Engineer: The target is a DUF4440 domain-containing protein from Flavobacteriaceae, possibly just one domain of it: MKIKSLIILSLASIWITNCSQPPKDVTEEIVAANKVFIELFNAHKGTEIGNLYTEGGRLFPVNSPVIEGQEAIGQFWSAVFDMGIDNGVLTTVEVESFGDTAVEEGAYSLFDSNNNKLDEGKYIIVWKNVDGQWRLDRDIFSTNMPAPQPAQEEAPAEDNSETEN

The starting binder is a nanobody: QVQLQESGGGLVQAGGSLRLSCAASRSLDGMVRLNWYRQPPGMQRELVATILMDYITRYADSVKGRFTISRDRARNTVYLQMNSLKPEDTGVYYCNAKILDEDTGKYEDYWGQGTQVTVSS

Structure prediction before any mutation:
């Protein structure tokens, strides 16, 4: 009779202890992974940036279709460098982890070689831990910048009879 | 295949304006970097303006503040608005599109045939 009561208390202690474990904080690891990304970005290493994604990685650029896979993503970043985007800054705002998955919110700025700002915005990245390495699995960014608008042609040379009637 | 056709070139006096258009034969929705180049008389072709994702723009120093590149997705058209034109802006202007081929993962280059812009003193 008395021995059964002691066993019940021991089981209750085990259950309470196991239910209170918080999620692991991986913020420093994600910040470190972003440093690798931005070092490759500033060195214009598009192919190597692509290899930082998972094999099924997806990039969601502004006003563009989804880009799938490491090779295509690497070529997207190479096209970014080819237009004269020279360097950038990433700022991690928040990271929440779920085992081998982490969700990061961040902000970015992009510059030309003269340090003129070309873009600024924010991003969400879903990270996956693959064999001890955090890799980009889903990468979406959104600009704060407006699209340019063509000015209305003011001269008679706007006579569009050549093609537009 | 994509065919690009420029229009809107011509003769204009210094200080005037022109708007160049580049019509594409089909939608340019696949990860497109869109460019305007020009070739001045007796000189090499040079990049004038570029646009990525409809909002990231870059201009040659000689045209900053005077030229604006833009895109109209509904018309499959890229524009170059050229204001405060100078004789130095004289040349053949070419439209260029770099489209990511989703099958190969590589960019393919497409060029228009060019339109003449002549700016008189």
């Amino acid at each position: 009779m008395k021995i059964k009561s002691l066993i019940i208390l021991s089981l209750a202690s085990i259950w309470i202890t196991n239910c209170s474990q918080p999620p692991k904080d991986v913020t420093e690891e994600i910040v470190a992974a972003n440093k690798v990304f931005i070092e490759l970005f500033n060195a214009h290493k598009g192919t190597e940036i692509g290899n930082l994604y998972t094999e099924g990685g997806r990039l969601f650029p502004v006003n563009s279709p989804v880009i799938e896979g490491q090779e295509a993503i690497g070529q997207f970043w190479s096209a970014v460098f080819d237009m004269g985007i020279d360097n950038g800054v990433l700022t991690t705002v928040e990271v929440e982890s779920f085992g081998d998955t982490a969700v990061e919110e961040g902000a970015y700025s992009l510059f030309d070689s003269n340090n003129n700002k070309l873009d600024e915005g924010k991003y969400i990245i879903v990270w996956k831990n693959v064999d001890g390495q955090w890799r980009l699995d889903r990468d979406i960014f959104s600009t704060n910048m407006p699209a340019p608008q063509p000015a209305q042609e003011e001269a008679p040379a706007e006579d569009n009879s050549e093609t537009e009637n | 295949q994509v065919q690009l056709q420029e229009s809107g070139g011509g003769l204009v006096q210094a200080g005037g304006s022109l708007r160049l258009s580049c019509a594409a034969s089909r939608s340019l929705d696949g990860m497109v970097r869109l460019n305007w180049y020009r070739q001045p008389p007796g000189m090499q072709r040079e990049l004038v303006a570029t646009i990525l994702m409809d909002y990231i723009t870059r201009y040659a120093d000689s045209v900053k503040g005077r030229f604006t590149i833009s895109r109209d997705r509904a018309r499959n058209t890229v524009y170059l608005q050229m204001n405060s034109l100078k004789p130095e802006d004289t040349g053949v202007y070419y439209c260029n599109a770099k489209i990511l081929d989703e099958d190969t993962g590589k960019y393919e280059d497409y060029w228009g045939q060019g339109t003449q812009v002549t700016v008189s003193s």

With each chain numbered sequentially, how does it sit?

Analyst: These structures and binding outcomes are all model predictions, with no assay behind them. The binder's CDR2 lies across target F76, V80 and M83 and reaches V62, N63 and D119. CDR1 touches target I67 and F76, while CDR3 meets I67, Q75 and A79.

Engineer: The first trial makes two replacements in the binder, R33K and Y55H. R33 rests on target M83, while Y55 contacts target V62, T143 and M145 and hydrogen-bonds to D119. Does the pair improve predicted binding?

Analyst: No, it's roughly neutral, so the start remains the incumbent, our best so far. The pose shifts, and K33 only grazes target M83. H55 keeps target D119 and T143, so it may cover part of tyrosine's role.

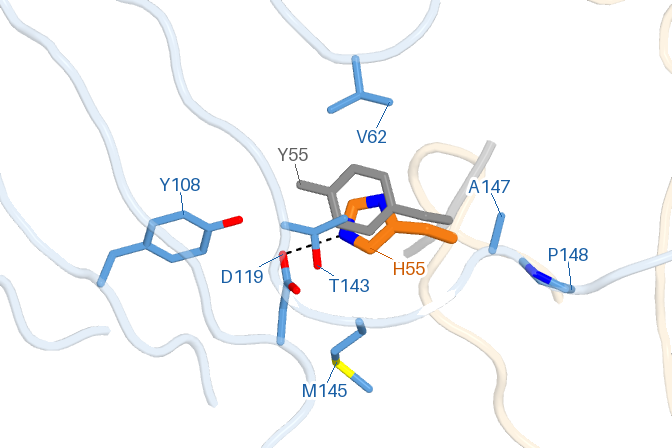
Y55H near target V62, D119, T143 and M145, with the old side chain gray, the new one orange and the target blue. The close-ups each come from a single predicted structure, whose polar contacts are dashed; the text counts only contacts that most of the models share.

Engineer: Rate M31P with G105A: helps, hurts, or neutral? M31 touches target I67 and F76, and G105's backbone hydrogen-bonds to target Q75.

Analyst: Helps, by prediction, and both enter the incumbent. P31 keeps methionine's partners, while A105 trades the hydrogen bond for packing against target E71 and A72. Both could stiffen their loops, but neither can be credited alone.

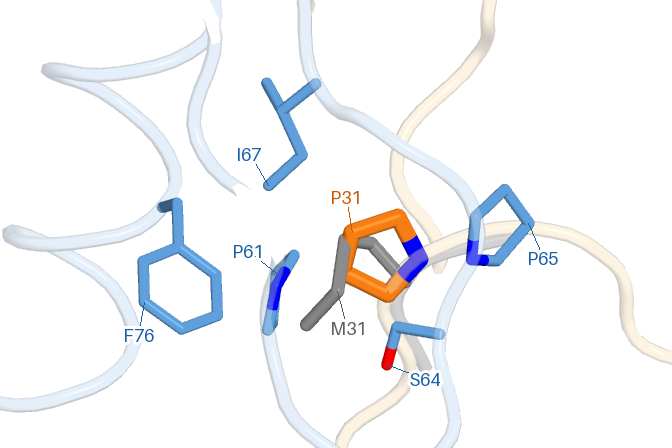
M31P beside target P65, I67 and F76.

Engineer: I51, in CDR2, leans on target P148. Suppose I51L were present. Would the model expect a poorer binder?

Analyst: Yes, a poorer one. L51 still meets target P148, but binder M53 and D54 lose contacts with target V62 and N63. The different branching may disturb the loop.

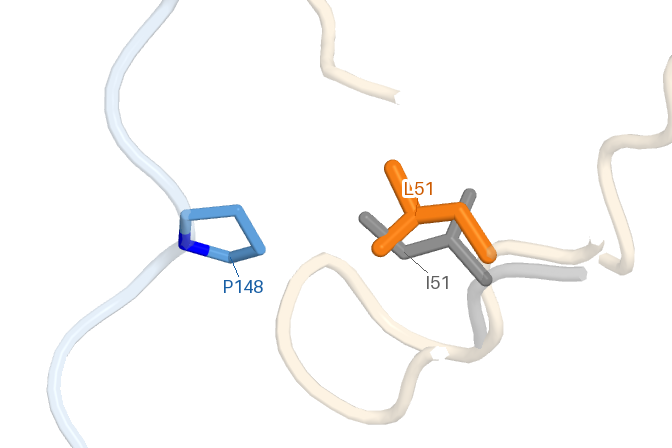
I51L beside target P148.

Engineer: E102, in CDR3, has no stable contact with the target. Does E102N improve predicted binding?

Analyst: Yes, and it joins the incumbent. N102 lies against target I67 and hydrogen-bonds to the backbone of E68. An amide can donate that bond where a carboxylate cannot, and it probably also avoids repulsion from target E68.

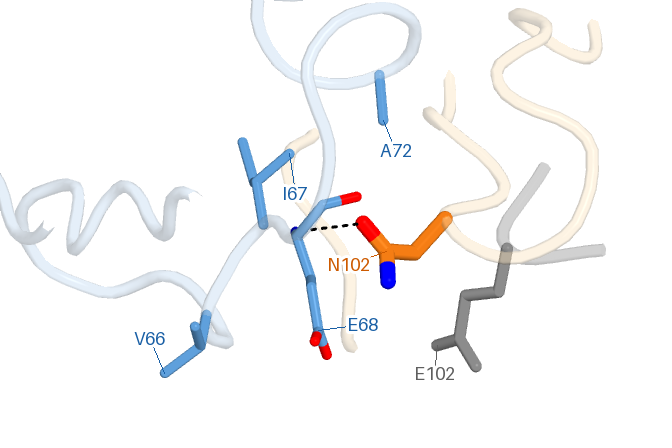
E102N near target V66, I67 and E68.

Engineer: In the incumbent, CDR2's R58 touches target M83, G84 and L118, hydrogen-bonds to M83's backbone and forms a salt bridge with D112. How does R58K rate?

Analyst: Neutral in the prediction, so arginine stays. K58 loses the backbone bond and target L118, but keeps M83, G84 and the salt bridge. The positive charge may be what counts.

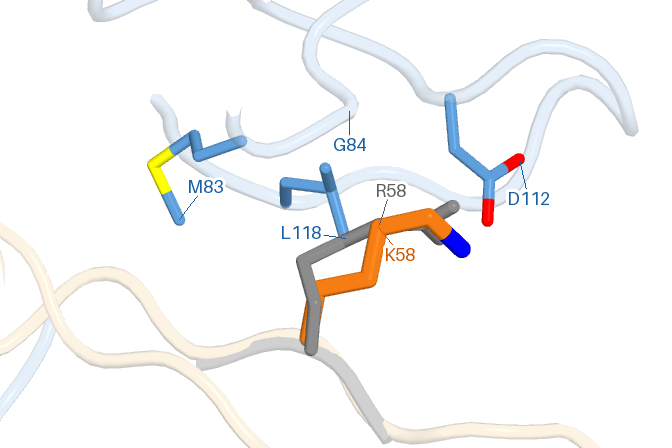
R58K among target M83, G84, D112 and L118.

Engineer: CDR2's L52 sits on target V80 and M83. With L52R, would predicted binding be poorer?

Analyst: Yes, far poorer. The binder takes a different pose, with R52 hydrogen-bonded to the backbone of target V95. The original hydrophobic patch probably cannot accommodate a charge.

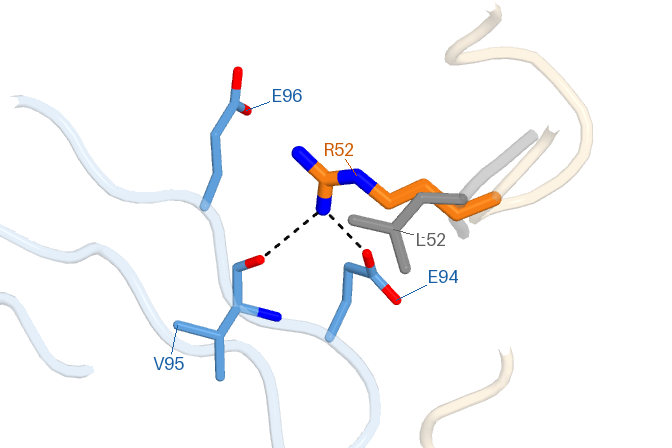
L52R near target E94, V95 and E96, with the old binder overlaid.

Engineer: CDR3's Y107 lies along target Q75, F76 and A79. Is Y107F expected to improve binding?

Analyst: No, it's roughly neutral, and tyrosine stays. F107 retains target Q75 and A79, though not F76, suggesting that the hydroxyl adds little.

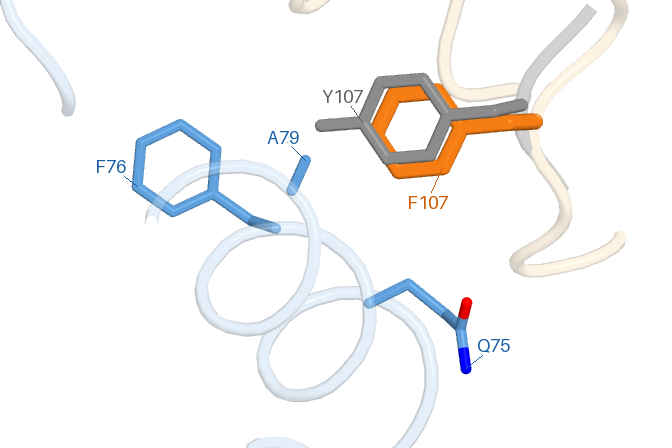
Y107F beside target Q75, F76 and A79.

Engineer: Back to R58, with its packing around target M83 and salt bridge to D112. Does R58Y help, hurt, or do neither?

Analyst: It hurts predicted binding. Y58 still touches target M83 and G84, much as lysine does, but cannot form the salt bridge. That again points to the charge.

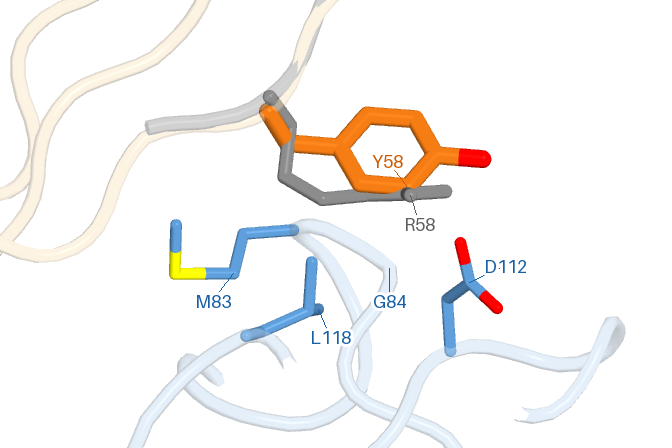
R58Y among target M83, G84, D112 and L118.

Engineer: Suppose Y55N replaced the ring that contacts target V62, D119, T143 and M145. Would the modelled binder be poorer?

Analyst: Yes, poorer. N55 hydrogen-bonds to target D119 and T143 but no longer reaches V62 or M145, and binder M53 loses its backbone bond to target N63. Polar contacts apparently cannot substitute for a ring here.

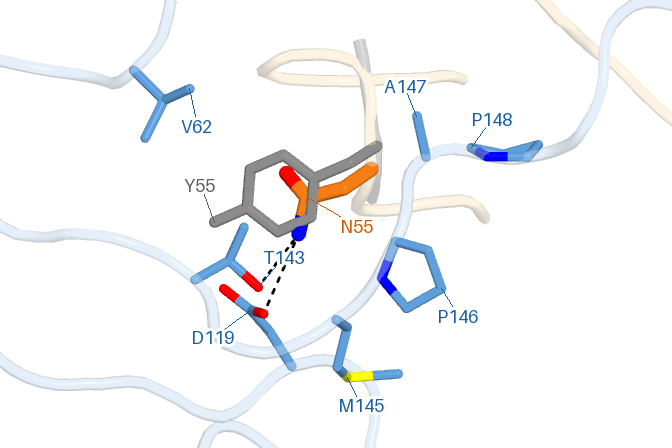
Y55N near target V62, D119, T143 and M145.

Engineer: This trial combines G30M and Y55I. CDR1's G30 just brushes target P65, and Y55 has its packing and its bond to target D119. Does predicted binding improve?

Analyst: No, it gets much worse. M30 still only brushes target P65, while I55 meets target T143 and A147 with no bond to D119. Losing the ring and its bond is a plausible cause, though methionine may contribute.

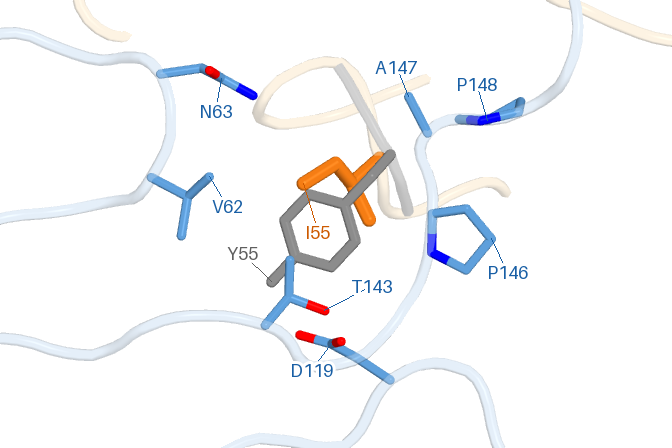
Y55I near target V62, D119, T143 and A147.

Engineer: Rate L52M, at the leucine resting on target V80 and M83.

Analyst: Helps, in the model, and it becomes part of the incumbent. M52 keeps both partners and adds target F76 and A79. A longer, flexible, uncharged side chain seems to cover this hydrophobic patch more fully.

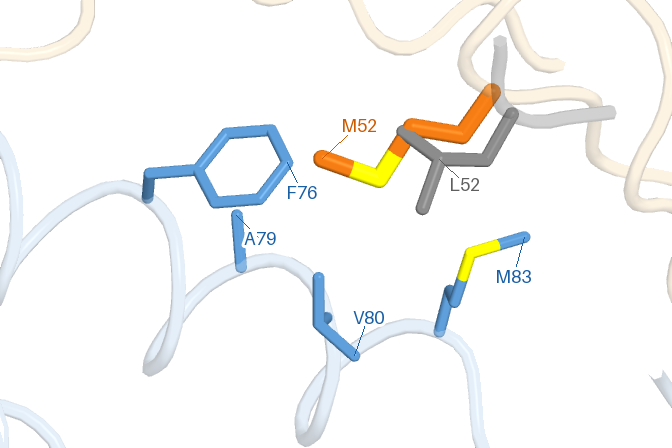
L52M against target F76, A79, V80 and M83.

Engineer: Suppose Y107L were present, replacing the ring on target Q75, F76 and A79. Would you expect a poorer binder?

Analyst: Yes, a far poorer one by prediction. The pose shifts, L107 lands on target D82 and M83, and binder P31 leaves target P65 and I67. Since phenylalanine is tolerated, a flat ring probably helps seat CDR3.

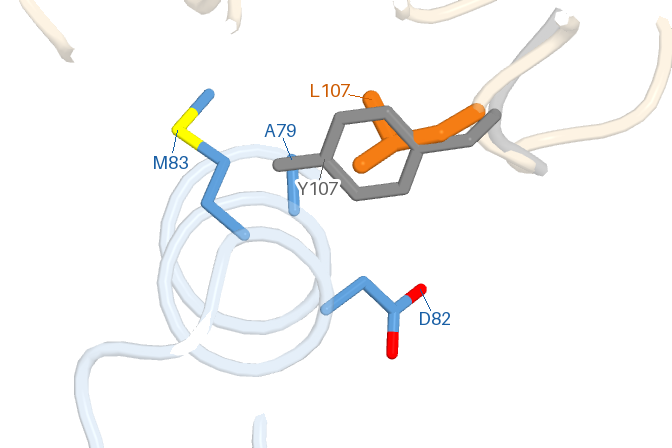
Y107L near target A79, D82 and M83, with the old binder overlaid.

Engineer: A105 nestles against target E71 and A72. Does A105L improve modelled binding?

Analyst: No, it makes it much worse. L105 touches the same residues, but binder L100 loses target I67. The extra bulk may push CDR3 out of place, although the contacts don't fully explain so large a drop.

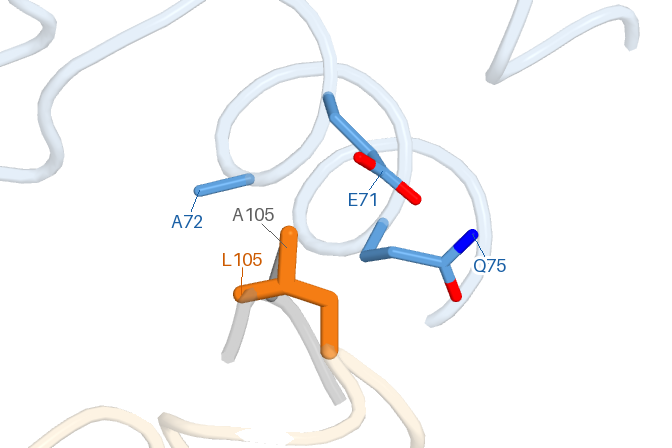
A105L beside target E71, A72 and Q75.

Engineer: How do G30M and R58M rate together? G30 grazes target P65, while R58 now contacts target M83 and L118 and pairs with D112.

Analyst: They hurt predicted binding. M30 adds no real contact, and M58 touches target M83, G84 and L118 without a salt bridge. That fits the other replacements at 58, though this trial cannot apportion the blame.

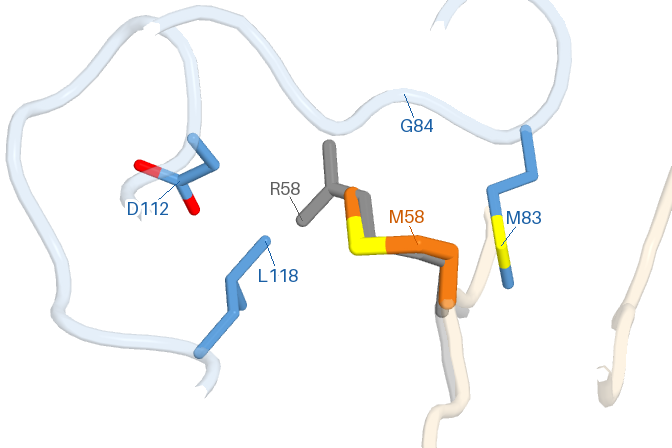
R58M among target M83, G84, D112 and L118.

Engineer: Y55 still contacts target V62, T143 and M145 and bonds to D119. Would Y55K make a poorer binder in the model?

Analyst: Yes, much poorer. The pose changes, and K55 has no lasting contact with the target. Lysine could in principle pair with target D119, but the site seems to need a ring's shape.

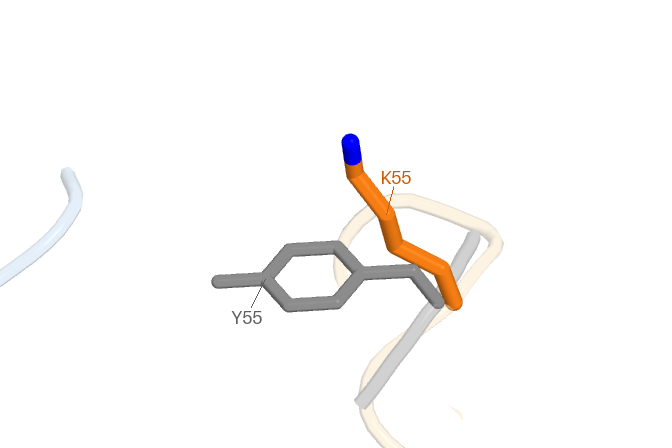
Y55K with the old binder overlaid and no target residue near enough to draw.

Engineer: G30 has only its glancing contact with target P65. Does G30A improve predicted binding?

Analyst: No, it's roughly neutral, so glycine remains. A30 hardly touches target P65 either, and the added methyl appears to have little to do.

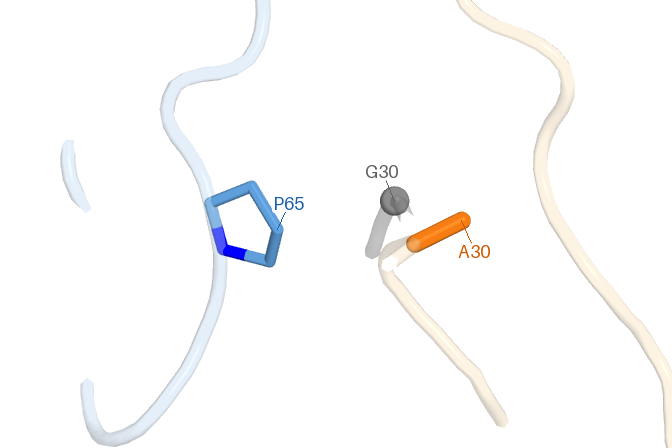
G30A near target P65.

Engineer: CDR2's I56 contacts target M83, I85 and D119. Rate I56L.

Analyst: Helps, by prediction, and the incumbent takes it. L56 has the same partners. Elsewhere, binder R19, I51 and L100 gain target E153, P148 and A72 respectively, while other framework contacts with the target's tail disappear. Leucine may fit better, but the contacts give no clear explanation.

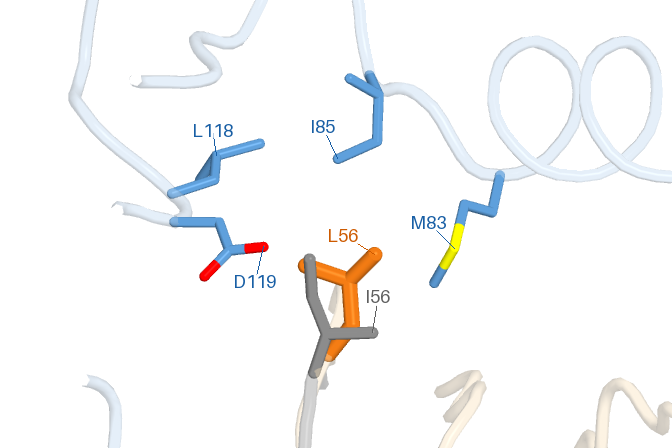
I56L among target M83, I85, L118 and D119.

Engineer: CDR3's L100 rests on target I67 and A72. Suppose L100I were present. Would predicted binding be poorer?

Analyst: Yes, far poorer. I100 moves to target Q75 and F76, while binder P31 and N102 lose their packing on target P65 and E68 respectively. Branching closer to the backbone probably rearranges the loop.

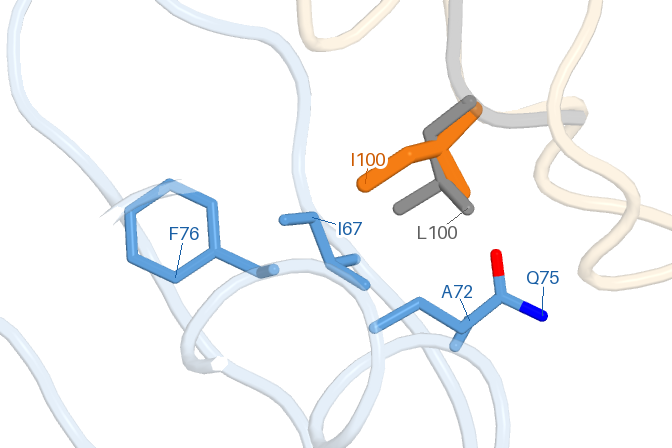
L100I near target I67, A72, Q75 and F76.

Engineer: Which design comes out best overall?

Analyst: The one carrying M31P, L52M, I56L, E102N and G105A. It is predicted to bind far better than the start, and its interface is modelled with confidence.

Its sequence is: QVQLQESGGGLVQAGGSLRLSCAASRSLDGPVRLNWYRQPPGMQRELVATIMMDYLTRYADSVKGRFTISRDRARNTVYLQMNSLKPEDTGVYYCNAKILDNDTAKYEDYWGQGTQVTVSS

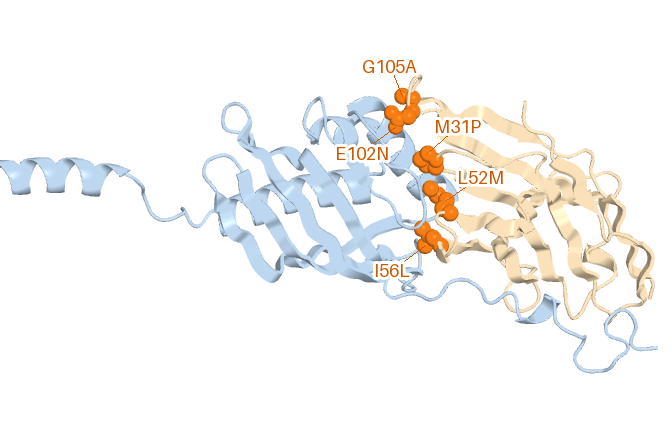
The final complex, with the target pale blue, the binder pale orange and the changed side chains as orange spheres.

Engineer: What does this target want from a binder?

Analyst: The predictions favor a hydrophobic CDR2, with methionine at 52 over target F76, A79, V80 and M83, leucine at 56, and isoleucine at 51. Binder M53, never varied, sits among target P61, V62, F76 and F141. Around these, they favor a ring at 55 that hydrogen-bonds to target D119, and a positive charge at 58 facing target D112.

In CDR3 they favor leucine at 100, asparagine at 102 for the backbone of target E68, a small residue at 105 and an aromatic at 107. Proline at 31 and alanine at 105 are supported only as a pair.

They argue against arginine at 52, losing the ring at 55 or 107, removing the charge at 58, and bulk at 105. Even leucine and isoleucine are not interchangeable, since the predicted preference depends on the position.